# Interface replacements in a minibinder against PurS

The target was bacterial PurS, a subunit of phosphoribosylformylglycinamidine synthase in purine biosynthesis. The site consisted mainly of loops, where hydrophobic side chains lay among polar groups, and the charged end of an adjoining helix.

Target sequence: MFLARVYVTLKPTVNDPQGLTIRGALHSLGFADVESVRAGKYLEVRLSAGDRPQAEEQLAEMCRKLLANPVIEDYRFELEEAAST

Starting binder, 68 residues: SPNSPEGQARKRAAVAVLRSSHAAQMRNLRELLREAEESGDVREAAKVRRLIRENKANVREQIREARQ

Computed backbone of the complex, before any changes:
Amino acid sequence: MFLARVYVTLKPTVNDPQGLTIRGALHSLGFADVESVRAGKYLEVRLSAGDRPQAEEQLAEMCRKLLANPVIEDYRFELEEAAST
Amino acid sequence: SPNSPEGQARKRAAVAVLRSSHAAQMRNLRELLREAEESGDVREAAKVRRLIRENKANVREQIREARQ
Repeated sequence: MFLARVYVTLKPTVNDPQGLTIRGALHSLGFADVESVRAGKYLEVRLSAGDRPQAEEQLAEMCRKLLANPVIEDYRFELEEAAST
Repeated sequence: SPNSPEGQARKRAAVAVLRSSHAAQMRNLRELLREAEESGDVREAAKVRRLIRENKANVREQIREARQ
């Protein structure tokens, strides 16, 4: 059993309107040294796989097919073995 | 099987997720385009128009694959 922690963020070359809004709000609250903010998605995916290489291949396919859009987003994931419930 | 009632329902669910995420992505890209056009930033506007076209093409391919 595996737990995947998946991080999906906008590519650096794509501006982030939500991040710009958050930065402005932080400045208003007195955090004037904040240079940038970028928002993203965090997903936890639990999956059954035979081994780590197989789990990695499945996660890469999940990201390509559904969890991310590679035109505007980057993704990375971290795998760990998880206890069955 | 992919052609069973359960398989078809799973395909419809996958397409629904793709359409929802695409709608959110397009709202963001249209906002960026509007801002670039209002500020007169011609290079940024051209970049965002390209991203809009490429995003649509990618989502169409994701949907086509999900229906197989």

In the starting model, binder helix 1 lay against target N15, P17, L66 and I72 and hydrogen-bonded to N69. Helix 2 formed hydrogen bonds with target T13, N15, R64, A68 and N69, along with a salt bridge to R64, and rested against V71.

All structures and binding outcomes described here came from computation, not from experiment. Each round compared a binder variant with the parent sequence, meaning the best design up to that point.

## 1. L18F/L32Y/E65Q

L18F/L32Y/E65Q reduced predicted binding, and the starting design remained the parent sequence. On binder helix 1, L18 had contacted target L66, and L32 had contacted target N15 and P17. On helix 2, E65 had formed the salt bridge to target R64. The variant could not be placed reliably, and the effects of added bulk and lost charge could not be separated.

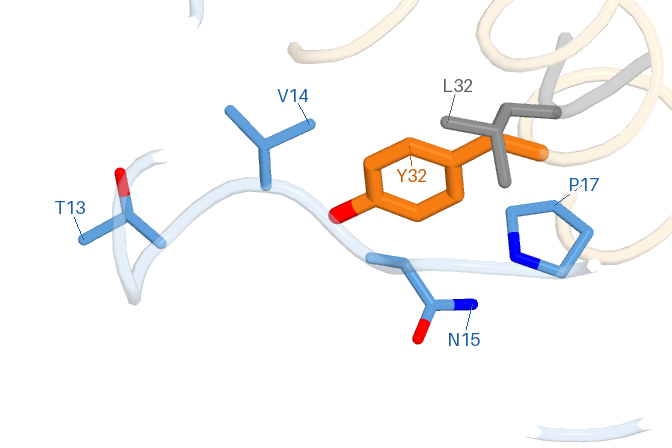
L32Y near target T13, V14, N15 and P17, with the old side chain in gray, the new one in orange and target residues in blue. Here and below, any dashes link polar atoms that lie close in one sampled model; the text counts only contacts that most of the models share.

## 2. L51A

Predicted binding was sharply reduced by L51A. Binder L51, on helix 2, had only grazed target V14, V71 and I72, yet the alanine variant had no dependable binding geometry. Those slight contacts did not explain so large a loss, although leucine may have helped cover this hydrophobic patch.

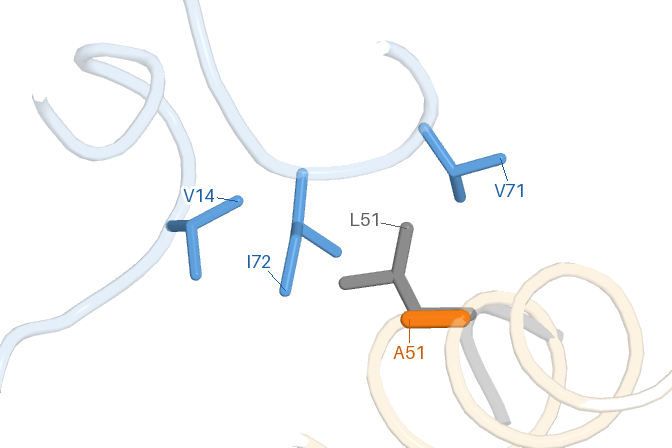
L51A, superimposed on the parent's pose, with target V14, V71 and I72.

## 3. L18V

L18V reduced predicted binding. Binder L18 had made a nonpolar contact with target L66, and the variant's position on the target was uncertain. Valine is shorter and less favorable in a helix, so either reach or helix stability may have suffered.

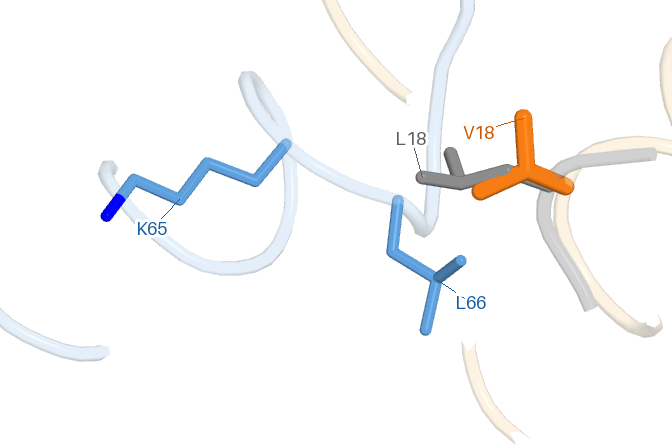
L18V beside target K65 and L66.

## 4. L51K

With L51K, predicted binding was reduced and no reliable complex emerged. Lysine kept a long side chain where leucine had bordered target V14, V71 and I72, but its charge was probably a poor match for those nonpolar neighbors.

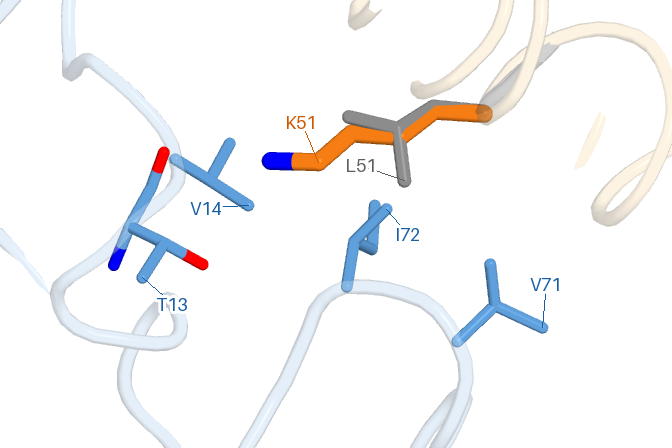
L51K, overlaid on the parent's pose, with target T13, V14, V71 and I72.

## 5. E54I

The helix 2 replacement E54I reduced predicted binding. Binder E54 had rested against target V71, whereas the variant could not be positioned with confidence. Isoleucine would ordinarily suit a valine neighbor, so the contacts left this result unexplained.

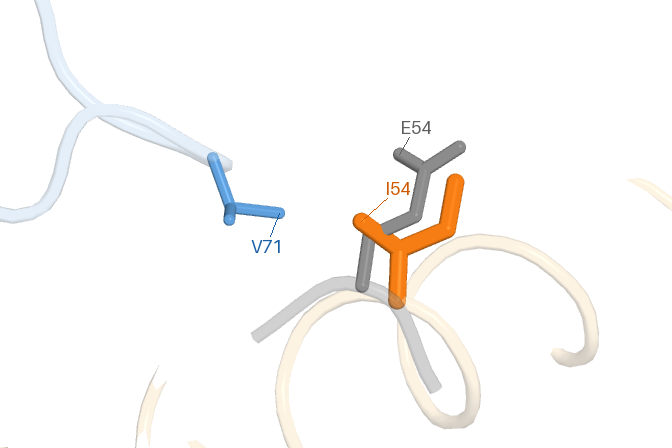
E54I next to target V71.

## 6. N28M

N28M greatly improved predicted binding and was carried into the parent sequence. Binder N28, on helix 1, had made no consistent contact with the target, but M28 reached target L10 and P17. The longer, flexible, nonpolar side chain probably buried hydrophobic surface that asparagine had left uncovered.

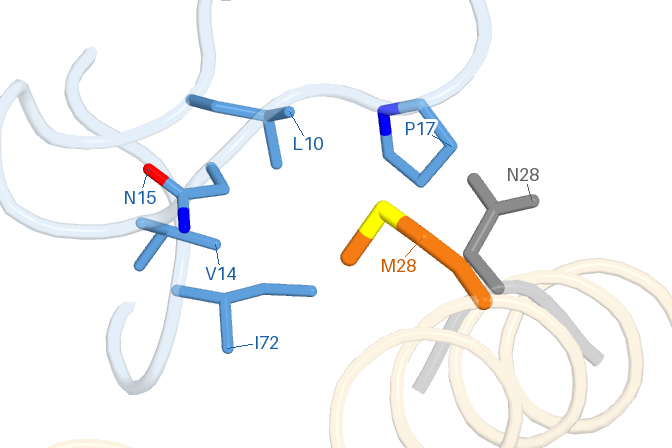
N28M among target L10, V14, N15, P17 and I72.

## 7. L51I/Q62E/E65D

Together, L51I/Q62E/E65D strongly reduced predicted binding. Binder L51 had skirted the patch around target I72, Q62 had hydrogen-bonded to the backbone of target R64, and E65 had paired with that arginine's charge. The variant gave no trustworthy complex. Branching near the backbone at 51, loss of the amide donor at 62 or a shorter acid at 65 could each have contributed.

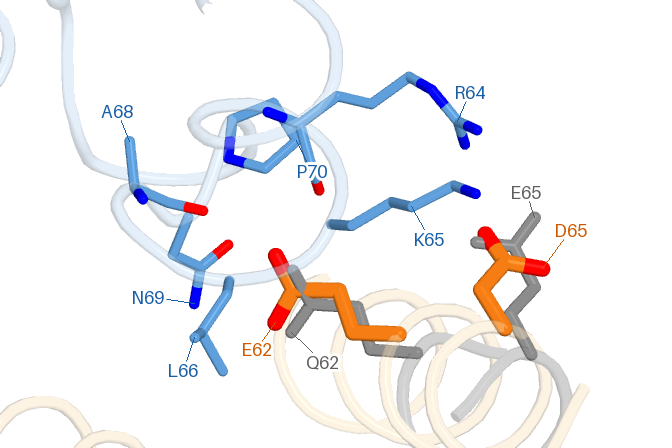
Q62E and E65D, superimposed on the parent's pose, with target R64, K65, L66, A68, N69 and P70.

## 8. E65Q

E65Q left predicted binding essentially unchanged, and the parent sequence kept E65. The salt bridge to target R64 disappeared, and binder Q65 found no lasting contact in its place. The ion pair therefore appeared to contribute little, as is common for salt bridges exposed to water.

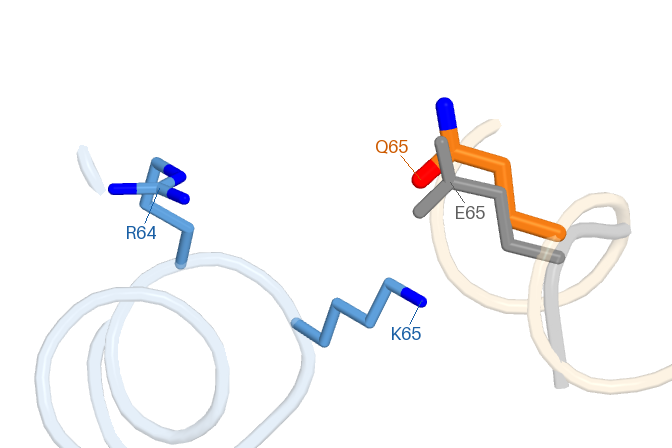
E65Q near target R64 and K65.

## 9. N55T

Predicted binding was greatly improved by N55T, which joined N28M in the parent sequence. Both side chains at this helix 2 position hydrogen-bonded to target N69. The gains appeared elsewhere, as binder L51 settled against target I72 and binder Q62 against target K65. The compact threonine may have allowed a closer fit of the helix while preserving the polar link.

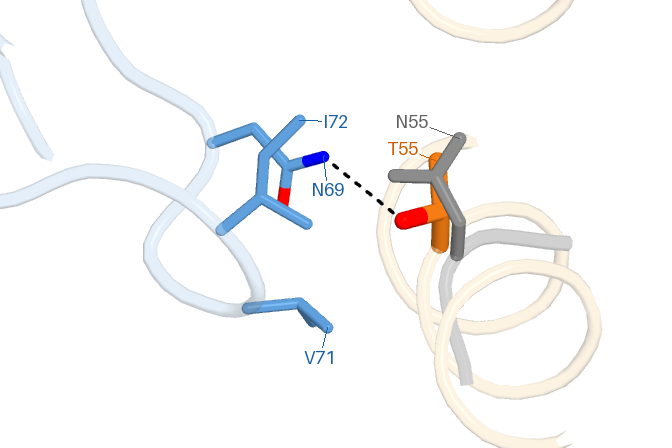
N55T with target N69, V71 and I72.

## 10. L51A

On the N28M/N55T parent sequence, L51A reduced predicted binding. Binder L51 had been seated against target I72, whereas alanine only brushed V71 and I72. As in round 2, a methyl group seemed too small to cover the patch.

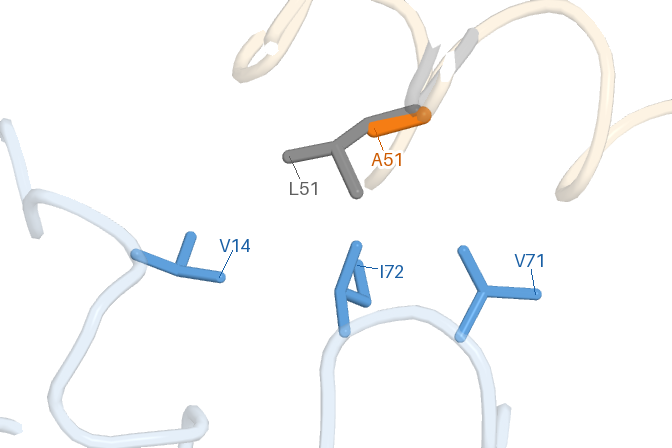
L51A facing target V14, V71 and I72.

## 11. A14W

A14W, on helix 1, markedly reduced predicted binding. Binder A14 had scarcely reached target L66. Tryptophan contacted target K65, but binder Q62 lost both its own contact with K65 and its hydrogen bond to the target A68 backbone. The bulky ring may have displaced more useful interactions than it supplied.

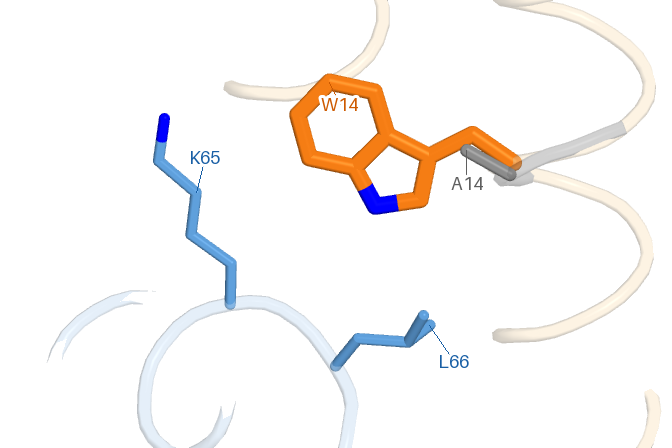
A14W beside target K65 and L66.

## 12. L51V

Predicted binding was strongly reduced with L51V. Leucine's contact with target I72 gave way to marginal contacts with V71 and I72. Target N69 also lost its close fit against binder Q25 and its hydrogen bond with binder T55, suggesting that the shorter, beta-branched side chain disturbed the neighboring polar contacts.

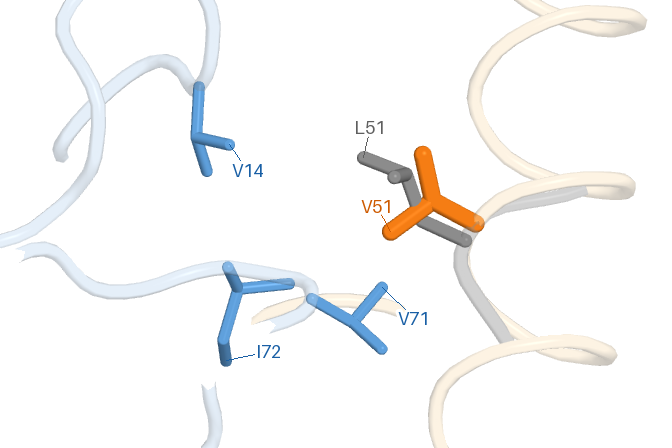
L51V facing target V14, V71 and I72.

## 13. E44W/L51F/T55N

E44W/L51F/T55N greatly reduced predicted binding and left the binding geometry unresolved. Binder E44 and T55 had hydrogen-bonded to target N15 and N69, respectively, while L51 had contacted target I72. Reversing the favorable replacement of round 9 plausibly contributed, but its share could not be separated from those of the aromatic residues.

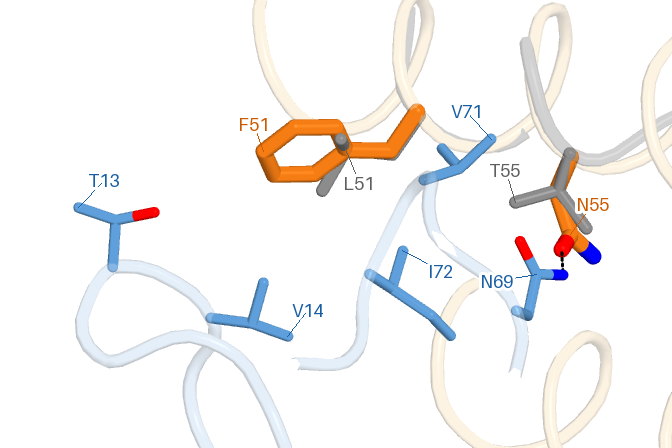
L51F and T55N with target T13, V14, N69, V71 and I72.

## 14. Q25M/M28I/N58L

Under Q25M/M28I/N58L, predicted binding was much reduced. Binder M25 still touched target I72, and L58 lay against target N69, P70 and V71, but neither retained the parent's hydrogen bond to N69. Binder I28 kept target P17 and lost L10. A new contact between binder L29 and target I72 evidently did not compensate, though no single replacement could be blamed.

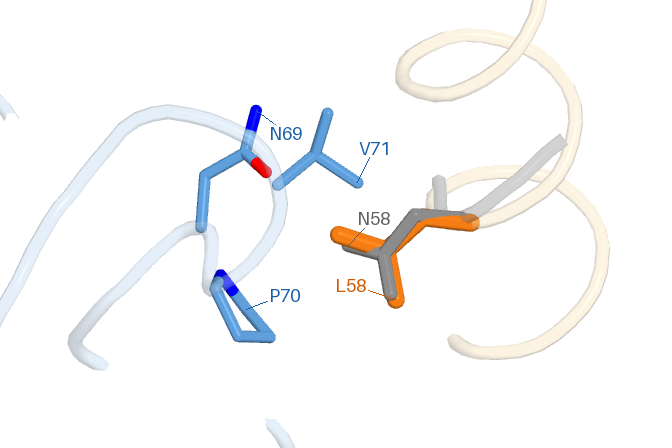
N58L near target N69, P70 and V71.

## 15. L32N/K47Y/N58T

L32N/K47Y/N58T improved predicted binding, and all three replacements entered the parent sequence. Binder N32 kept leucine's contacts with target N15 and P17 and added a hydrogen bond to the N15 backbone. On helix 2, K47 had bonded to the backbone of target T13, while Y47 both hydrogen-bonded to T13 and lay against it.

Binder T58 retained target P70 but gave up V71 and the hydrogen bond to N69, and binder L29 gained contact with target I72. The additions may have outweighed the losses at 58, but no replacement was tested alone.

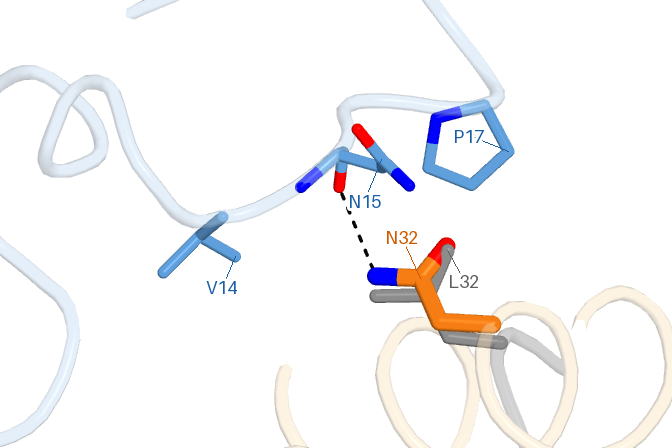
L32N with target V14, N15 and P17.

## 16. A14Y

A14Y reduced predicted binding and was not kept. Where alanine had hardly met target L66, tyrosine rested against it and hydrogen-bonded to the target K65 backbone. However, binder T58 lost target P70, and binder Q62 lost target K65 and A68. As with tryptophan, a large ring here appeared to interfere with the seating of helix 2.

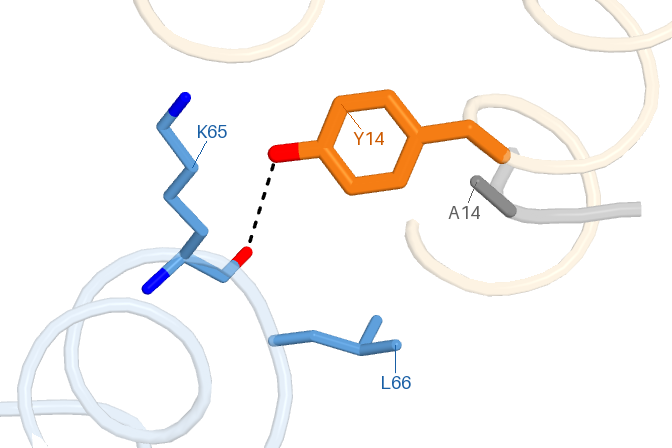
A14Y beside target K65 and L66.

## 17. N32W

N32W sharply reduced predicted binding. Tryptophan contacted target V14 and N15 but lacked asparagine's backbone hydrogen bond and its contact with P17. Binder L29, E31 and E44 also lost their interactions with target I72, P17 and N15, respectively. The ring was probably too large for a space that had accommodated leucine and asparagine.

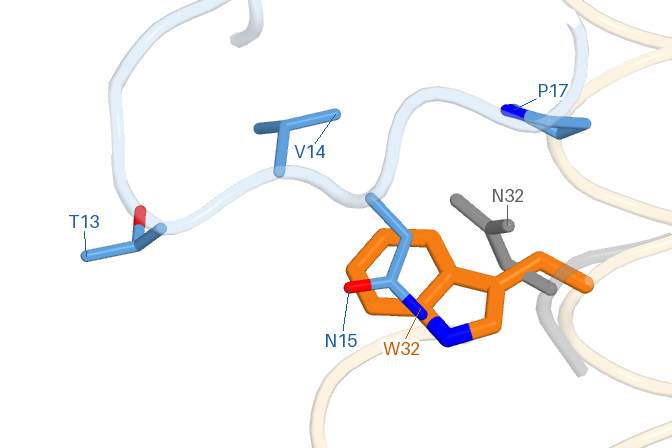
N32W near target T13, V14, N15 and P17.

## Final design and target preferences

The best design was the round 15 variant, N28M/L32N/K47Y/N55T/N58T relative to the start, with greatly improved predicted binding and a confidently modelled interface.

Final sequence: SPNSPEGQARKRAAVAVLRSSHAAQMRMLRENLREAEESGDVREAAYVRRLIRETKATVREQIREARQ

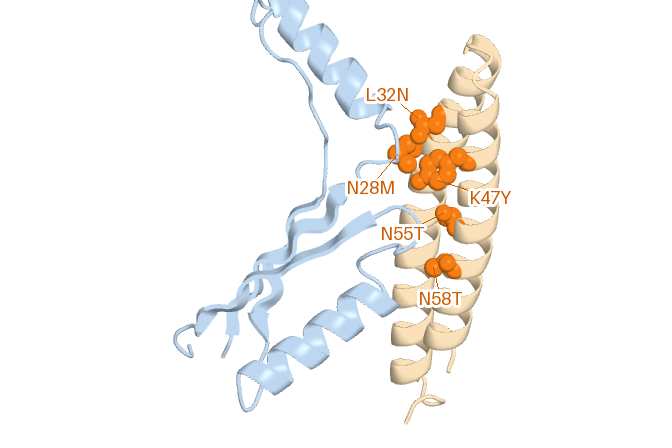
The whole final complex, with the target in pale blue, the binder in pale orange and side chains differing from the start as orange spheres.

The predictions favored nonpolar side chains of the right reach: methionine at binder position 28 against target L10 and P17, leucine at 51 against target I72, and leucine at 18 against target L66. Among polar contacts, they favored threonine over asparagine at 55, bonded to target N69 alongside binder Q25. Binder N32, Y47 and T58 were favored as a set, engaging target N15, T13 and P70, respectively. Binder E54 was preferred to isoleucine, and loss of Q62's bond to the target A68 backbone accompanied weaker predicted binding, whereas the charge at 65 appeared dispensable.

The predictions argued against large aromatic residues at binder position 14, tryptophan at 32, valine at 18, and shorter or positively charged residues at 51. Added contacts were not enough by themselves, and the models generally favored side chains that made them while leaving both helices seated on the target.